User: The target is an HPt domain-containing protein from Janthinobacterium.

Target sequence: MTQSYLMIAPPVLLAATGDDRELFCSLSQTFLDTAPALLARLEQAAGAGALTAFVHACHTLRGTTMLLGGHELSALLAELERQARRGEPPGAAPLQQVARLFALTCEEVRLSIANFQDIQ

Starting minibinder: DSEIERKFLRLIARFIQVLKNIIKYYRERGIEFDEDDFKSMFEFLMLQLKKTMKKAAPGVDEEEFKKLYSDAYEWAKAQMAKIEEALKKQ

Predicted structure:
Amino acid sequence: MTQSYLMIAPPVLLAATGDDRELFCSLSQTFLDTAPALLARLEQAAGAGALTAFVHACHTLRGTTMLLGGHELSALLAELERQARRGEPPGAAPLQQVARLFALTCEEVRLSIANFQDIQ
Amino acid sequence: DSEIERKFLRLIARFIQVLKNIIKYYRERGIEFDEDDFKSMFEFLMLQLKKTMKKAAPGVDEEEFKKLYSDAYEWAKAQMAKIEEALKKQ
Repeated sequence: MTQSYLMIAPPVLLAATGDDRELFCSLSQTFLDTAPALLARLEQAAGAGALTAFVHACHTLRGTTMLLGGHELSALLAELERQARRGEPPGAAPLQQVARLFALTCEEVRLSIANFQDIQ
Repeated sequence: DSEIERKFLRLIARFIQVLKNIIKYYRERGIEFDEDDFKSMFEFLMLQLKKTMKKAAPGVDEEEFKKLYSDAYEWAKAQMAKIEEALKKQ
């Protein structure tokens, strides 16, 4: 069965693990367990105008998103990080887009875990 | 003891290879990332390594595990520095 993914690239991560499905699922689950707190920190920093904390949260979330092959979300985070480093706070619309892309990413990660567990 | 250490070395090598493969994937596609992105990916993988080591060694006390993980982390960090240097010469 071929699964279409718009936000992540599961075959890339699976190949990176040497087709180790258990490791793939463990890494993917760790993202689901830890990344929501990173998003919450990002949103809190934006609301408080705390640009240094916002930059750190963007950077940390971007690195973990890149491991999943999440190009669109990681590119948006990079753009917001660059703006914040120049002293420009994120706007409401870009923050909403981060949240939308993050939610889609999590859904695709959940699907990828389910698909790889079924193949066992 | 030495069986546990061998298991940890294999796990560390697997995680280093995962990061190496992902970096290669991004470079082959022309997708830019900087040293801080590399460090972020590395730290996430080390978080998973720690969890995996803890599950693999349930009989190891907290202080011994802390030492084993610290050694593993420093070894992995040294390997990634070598890999990063090698990739710059491409």

Model: All the structures and binding outcomes here come from computation, and none is a measurement.

User: Weaker or stronger: the binder with p.Arg14Leu + p.Ile22Val?

Model: Weaker, by prediction. The binder's Arg14 forms a salt bridge with target Asp20 and a hydrogen bond to the backbone of target Thr17. Leucine can make neither and rests against target Leu23 instead. Val22 keeps isoleucine's contact with target Leu67 but misses Ala16. Losing arginine's polar bonds may be the cost, though the mutations aren't separated.

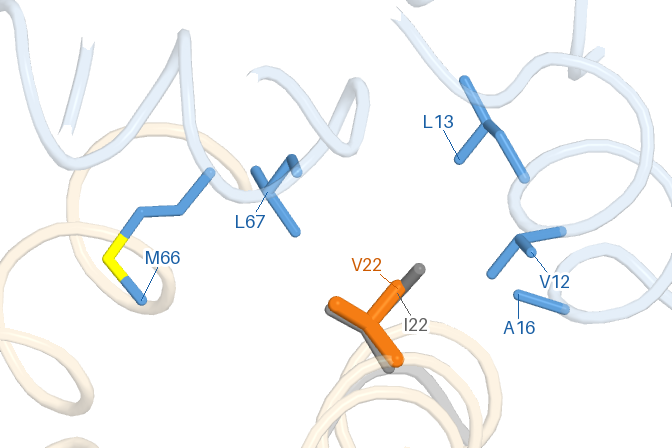
The site of p.Ile22Val near target Ala16 and Leu67, with the old side chain gray, the new one orange and target residues blue. Only one of the repeated predictions is pictured each time, with dashes for its possible hydrogen bonds; the text counts only contacts that most of the models share.

User: How is binding affected by p.Phe15Lys + p.Asp36Leu?

Model: It isn't, really, in the predictions. Lys15 only grazes target Leu23, which phenylalanine lies against. Leu36 still meets target His59, without the backbone hydrogen bond seen with aspartate. Neither lost interaction seems essential, and the starting design remains the parent sequence.

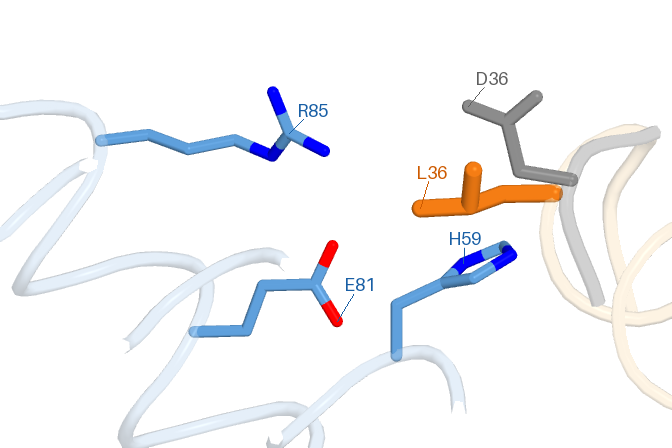
The p.Asp36Leu mutation with target His59, Glu81 and Arg85.

User: Will the target be bound less tightly after p.Tyr25Trp + p.Arg29Asn?

Model: No, about equally tightly, as modelled. The larger Trp25 ring keeps tyrosine's contact with target Val12 and extends to Ala9, with no evident benefit. Binder position 29 has no lasting hold on the target with either residue. Neither mutation is kept.

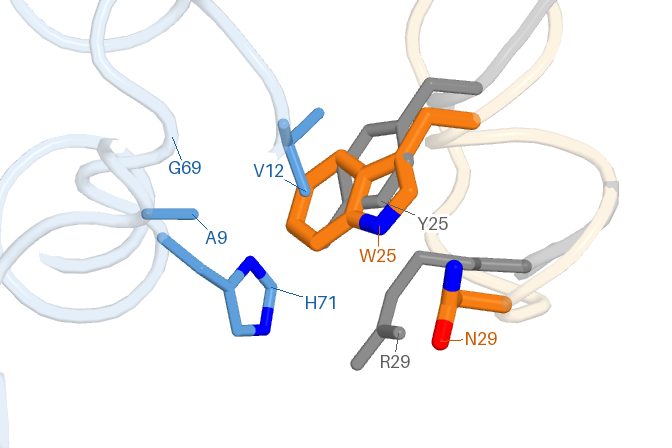
The p.Tyr25Trp + p.Arg29Asn variant with target Ala9, Val12, Gly69 and His71.

User: Is the binder with p.Leu19Asp + p.Phe44Leu weaker or stronger?

Model: It is predicted to be weaker. The binder's Phe44 sits among target Thr30, Phe31, Thr64 and Leu67, and the smaller leucine fails to reach Phe31. Binder position 19 stays off the target, but aspartate there might unsettle the first helix. Either mutation could be responsible.

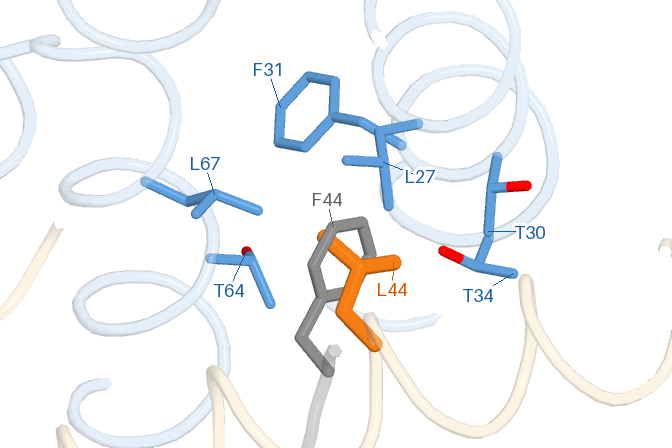
The p.Phe44Leu mutation among target Thr30, Phe31, Thr64 and Leu67.

User: What does p.Val18His + p.Asp34Tyr do to binding?

Model: It lowers predicted binding. Val18 fits against target Ala16 and Thr17, whereas His18 meets Ala15 and Ala16, and the binder's Asn21 loses its hydrogen bond to the Ala16 backbone. In the binder's loop, Tyr34 gives up aspartate's faint touch on target His59. Histidine may be too bulky for such a close fit.

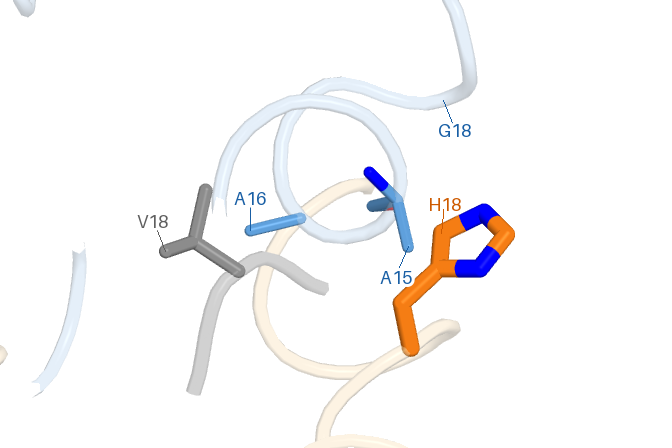
The p.Val18His mutation near target Ala15 and Ala16, with the old binder laid onto the new pose.

User: Does p.Val60Leu loosen the hold on the target?

Model: No, the computed hold is about the same. Position 60 lies in a binder loop, where neither valine nor leucine engages the target, so a conservative swap has little to alter. The parent sequence stays as it is.

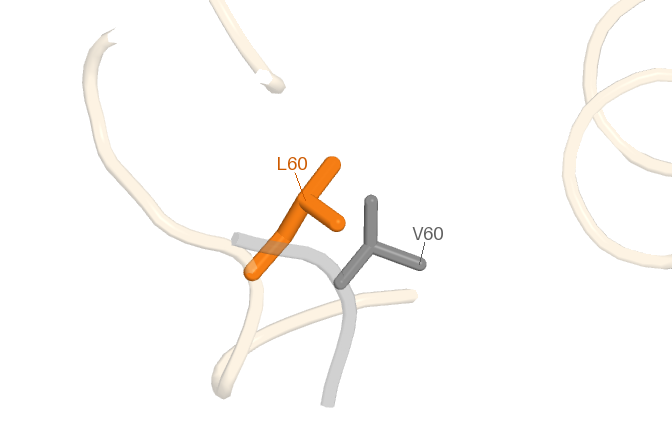
The p.Val60Leu mutation, with no target residue close enough to be drawn.

User: Weaker or stronger with p.Phe15Leu?

Model: Stronger, the predictions say, and this variant becomes the parent sequence. Phenylalanine lies against target Leu23, while leucine just brushes Leu23 and Leu27. The binder's Leu45 also loses touch with target Leu27. These contacts don't explain the gain, though leucine may sit more comfortably in the first helix.

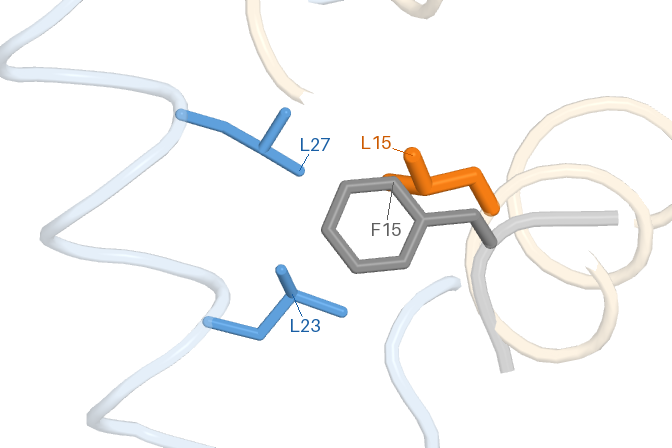
The p.Phe15Leu mutation beside target Leu23 and Leu27.

User: How does binding respond to p.Ile22Leu + p.Arg29Ser?

Model: Positively, by prediction, and both mutations join the parent sequence. In the previous parent, Ile22 touches target Leu13, Ala16 and Leu67, and leucine keeps Ala16 and Leu67. Ser29, like arginine, stays clear of the target. Leucine generally suits helices better than isoleucine, but the contacts give no explanation and neither mutation can take sole credit.

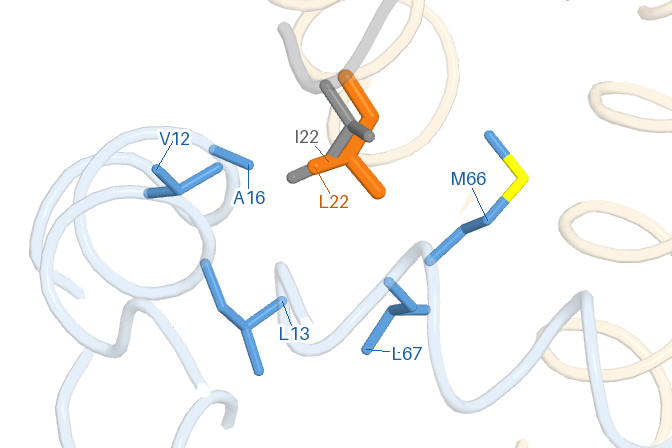
The p.Ile22Leu mutation near target Leu13, Ala16 and Leu67.

User: Will the target be held less tightly after p.Leu22Ser + p.Lys39Glu?

Model: No, predicted binding is about level. The small, polar Ser22 only skims target Ala16 and Leu67, and binder position 39 is at the fringe of target His59 with either charge. The binder's Met41 and Leu45 gain contacts with target Leu67 and Leu27, respectively, which may compensate. The parent sequence keeps Leu22 and Lys39.

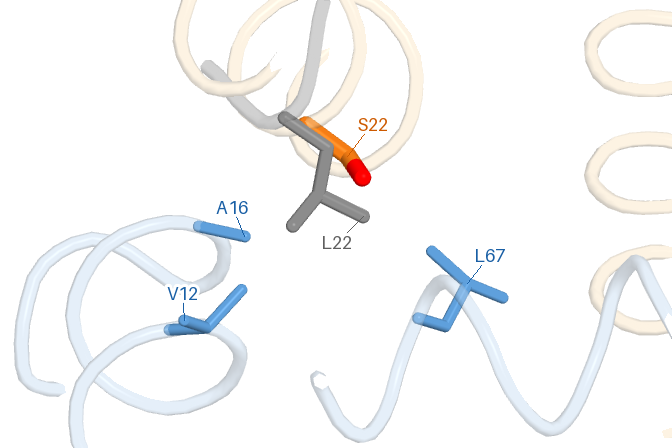
The p.Leu22Ser mutation near target Val12, Ala16 and Leu67.

User: Does p.Leu22His + p.Phe44Tyr make a weaker or stronger binder?

Model: A weaker one, as modelled. His22 adds contact with target Leu13 and a hydrogen bond to the Leu67 backbone. Tyr44 keeps phenylalanine's contacts and bonds to the backbone of target Leu27 and Phe31. Those bonds may not repay the cost of stripping water from polar groups in largely hydrophobic surroundings.

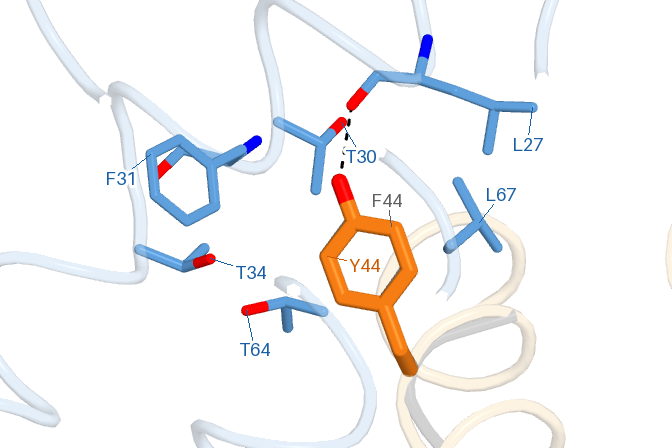
The p.Phe44Tyr mutation among target Leu27, Thr30, Phe31, Thr64 and Leu67.

User: How is binding affected by p.Phe44Leu alone?

Model: Negatively, in the predictions. Leucine again touches target Thr30, Thr64 and Leu67 but falls short of Phe31. This time the loss belongs to position 44. Being hydrophobic apparently isn't enough, and the site seems to need the reach and flat face of the ring.

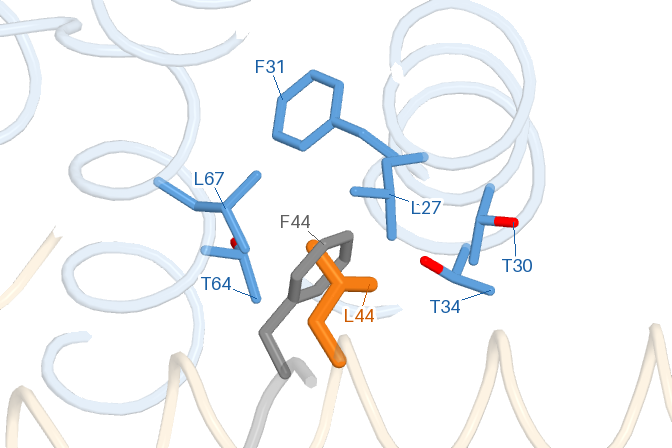
The lone p.Phe44Leu mutation with target Thr30, Phe31, Thr64 and Leu67.

User: Is the target bound less tightly with p.Arg14Ile + p.Met41Gln?

Model: Yes, far less tightly, by prediction. Ile14 gives up the salt bridge to target Asp20 and scarcely reaches Leu23. Gln41 trades methionine's contact with target Met66 for one with Leu67 and a hydrogen bond to the Gly63 backbone, while the binder's Leu45 leaves Leu67. Both the missing charge and an amide on a greasy patch could hurt.

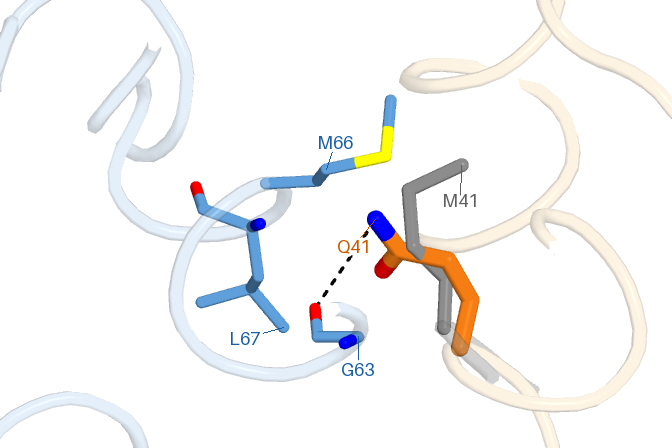
The p.Met41Gln mutation beside target Gly63, Met66 and Leu67.

User: Weaker or stronger: the variant with p.Leu15Ile + p.Tyr25Arg?

Model: Weaker is the prediction. Ile15 still grazes target Leu23 but no longer Leu27, and Arg25 meets target Val12 as tyrosine does. Such small shifts explain little. Branching close to the backbone may suit the binder's helix poorly, or a flexible, charged chain may cover the valine less well than a ring.

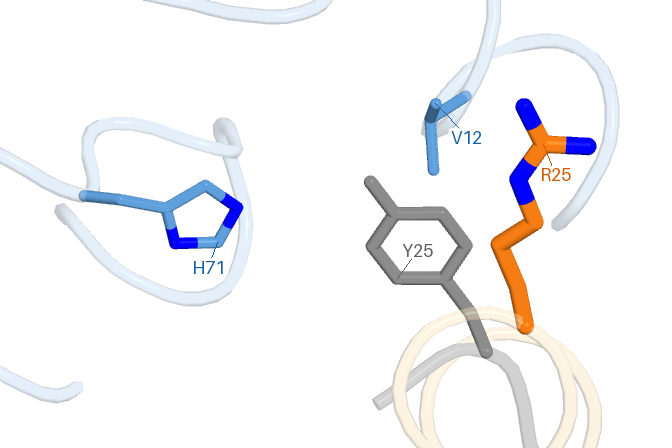
The p.Tyr25Arg mutation with target Val12 and His71.

User: What happens to binding with p.Arg14Gly + p.Lys51Gln?

Model: Predicted binding falls sharply. Gly14 has no side chain to offer target Asp20, and glycine tends to destabilize helices. Lys51 forms a hydrogen bond with target Thr30 and a salt bridge with Asp33, whereas glutamine only brushes Thr30 and Thr34. Removing the positive partners of both target aspartates is a likely cause.

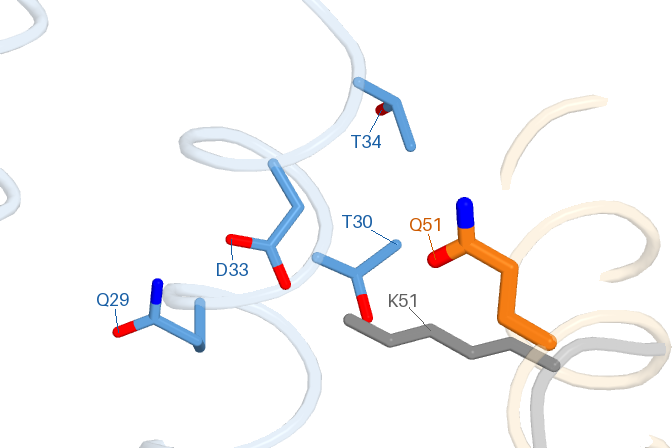
The p.Lys51Gln mutation near target Thr30, Asp33 and Thr34.

User: Will the grip on the target be looser after p.Phe44Gln?

Model: Yes, much looser, as computed. Glutamine touches target Gly63 and Thr64, abandoning Thr30, Phe31 and Leu67. The drop is larger than with leucine, which suggests that the site needs hydrophobic character as well as the ring's shape.

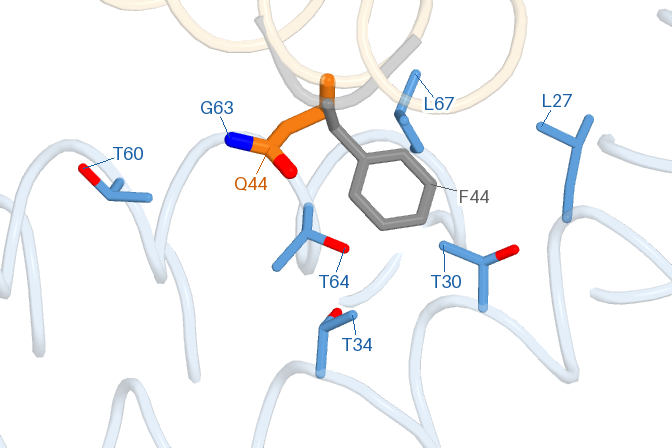
The p.Phe44Gln mutation with target Thr30, Gly63, Thr64 and Leu67.

User: Is a binder carrying p.Tyr26Phe + p.Leu45Arg weaker or stronger?

Model: Far weaker, by prediction. Phe26 stays against target Met66, but without the hydroxyl it cannot bond to that residue's backbone, and contact with target His71 goes too. Arg45 still meets target Leu67, placing a charge beside a hydrophobic side chain. Either change could account for much of the loss.

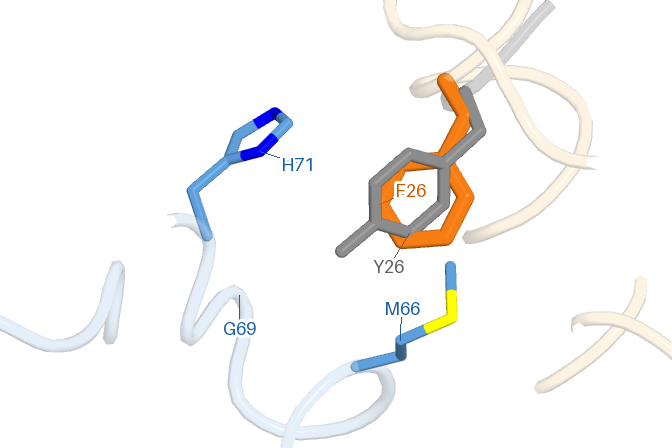
The p.Tyr26Phe mutation near target Met66, Gly69 and His71.

User: How does p.Met41Trp + p.Phe44Ile affect binding?

Model: Negatively, as modelled. Trp41 keeps contact with target Met66 and adds Gly63, including a hydrogen bond to its backbone. Ile44 retains only target Thr64 from phenylalanine's site, and the binder's Leu45 loses target Leu67. The missing ring is the likelier culprit, given the other variants at 44, though tryptophan's bulk may contribute.

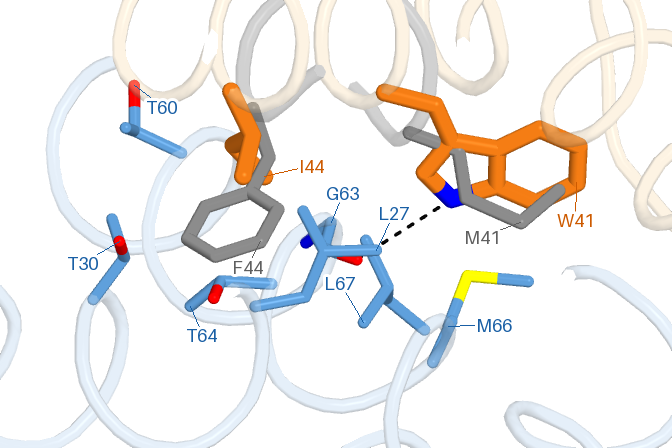
The p.Met41Trp + p.Phe44Ile variant with target Thr30, Gly63, Thr64, Met66 and Leu67.

User: Will the target be bound less tightly after p.Ser40Ala + p.Thr52Asp?

Model: No, more tightly, in the predictions, so both enter the parent sequence. Ser40 lies against target Gly63, while Ala40 meets His59. Asp52 lightly touches target Ser26, where threonine has no lasting contact. Alanine may help by favoring the binder's second helix, but its share isn't isolated. Meanwhile, the binder's Arg14 exchanges its salt bridge to target Asp20 for contact with Leu23, so that bridge appears dispensable.

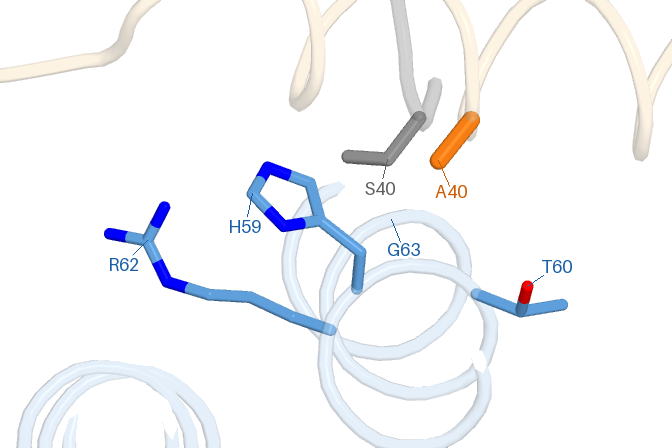
The p.Ser40Ala mutation beside target His59, Thr60, Arg62 and Gly63.

User: Weaker or stronger with p.Phe33Ile + p.Lys51Arg?

Model: Neither, by prediction. In the binder's loop, Ile33 makes only glancing contact with target Met66, which phenylalanine leans on. Arg51 keeps the hydrogen bond to target Thr30 and forms a salt bridge with Asp33, absent in this parent. The gain and loss may cancel, and neither mutation is kept.

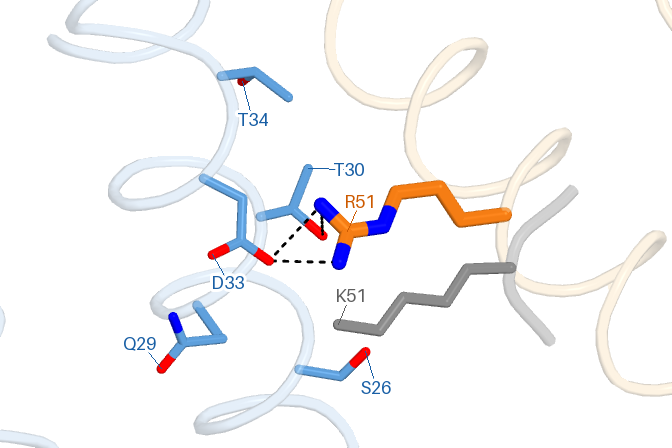
The p.Lys51Arg mutation near target Thr30, Asp33 and Thr34.

User: Which design comes out best overall?

Model: The one carrying p.Phe15Leu + p.Ile22Leu + p.Arg29Ser + p.Ser40Ala + p.Thr52Asp. It is predicted to bind far better than the starting design, with a confidently modelled interface.

Final sequence: DSEIERKFLRLIARLIQVLKNLIKYYRESGIEFDEDDFKAMFEFLMLQLKKDMKKAAPGVDEEEFKKLYSDAYEWAKAQMAKIEEALKKQ

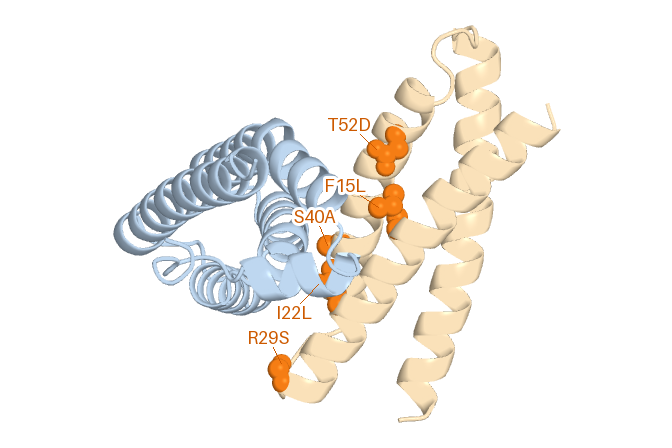
The final complex, with the target pale blue, the binder pale orange and side chains that differ from the start as orange spheres.

User: What does this target want from a binder?

Model: Most clearly, the predictions favor phenylalanine at binder position 44, set among target Thr30, Phe31, Thr64 and Leu67. Leucine there is worse and glutamine far worse, while tyrosine and isoleucine appear only in losing pairs.

Around it, they favor hydrophobic Met41 and Leu45 against target Met66 and Leu67, a compact Val18 against target Ala16 and Thr17, an aromatic ring at 25, and Tyr26 bonded to the target's Met66 backbone. Arginine at 14 and a positive residue at 51 also look worth keeping, although their salt bridges come and go. All this rests on paired mutations, so it is less certain. The binder's Asn21, Asp37 and Gln48, never varied, supply polar links to the target's Ala16 backbone, Arg62, and Ser26 and Thr30, respectively.

The predicted gains come from modest changes: leucine at 15, then Leu22 with Ser29, and Ala40 with Asp52. The predictions argue against shrinking the ring at 44, replacing Arg14, or putting polar or charged groups on the hydrophobic face of the second helix, even where they add hydrogen bonds.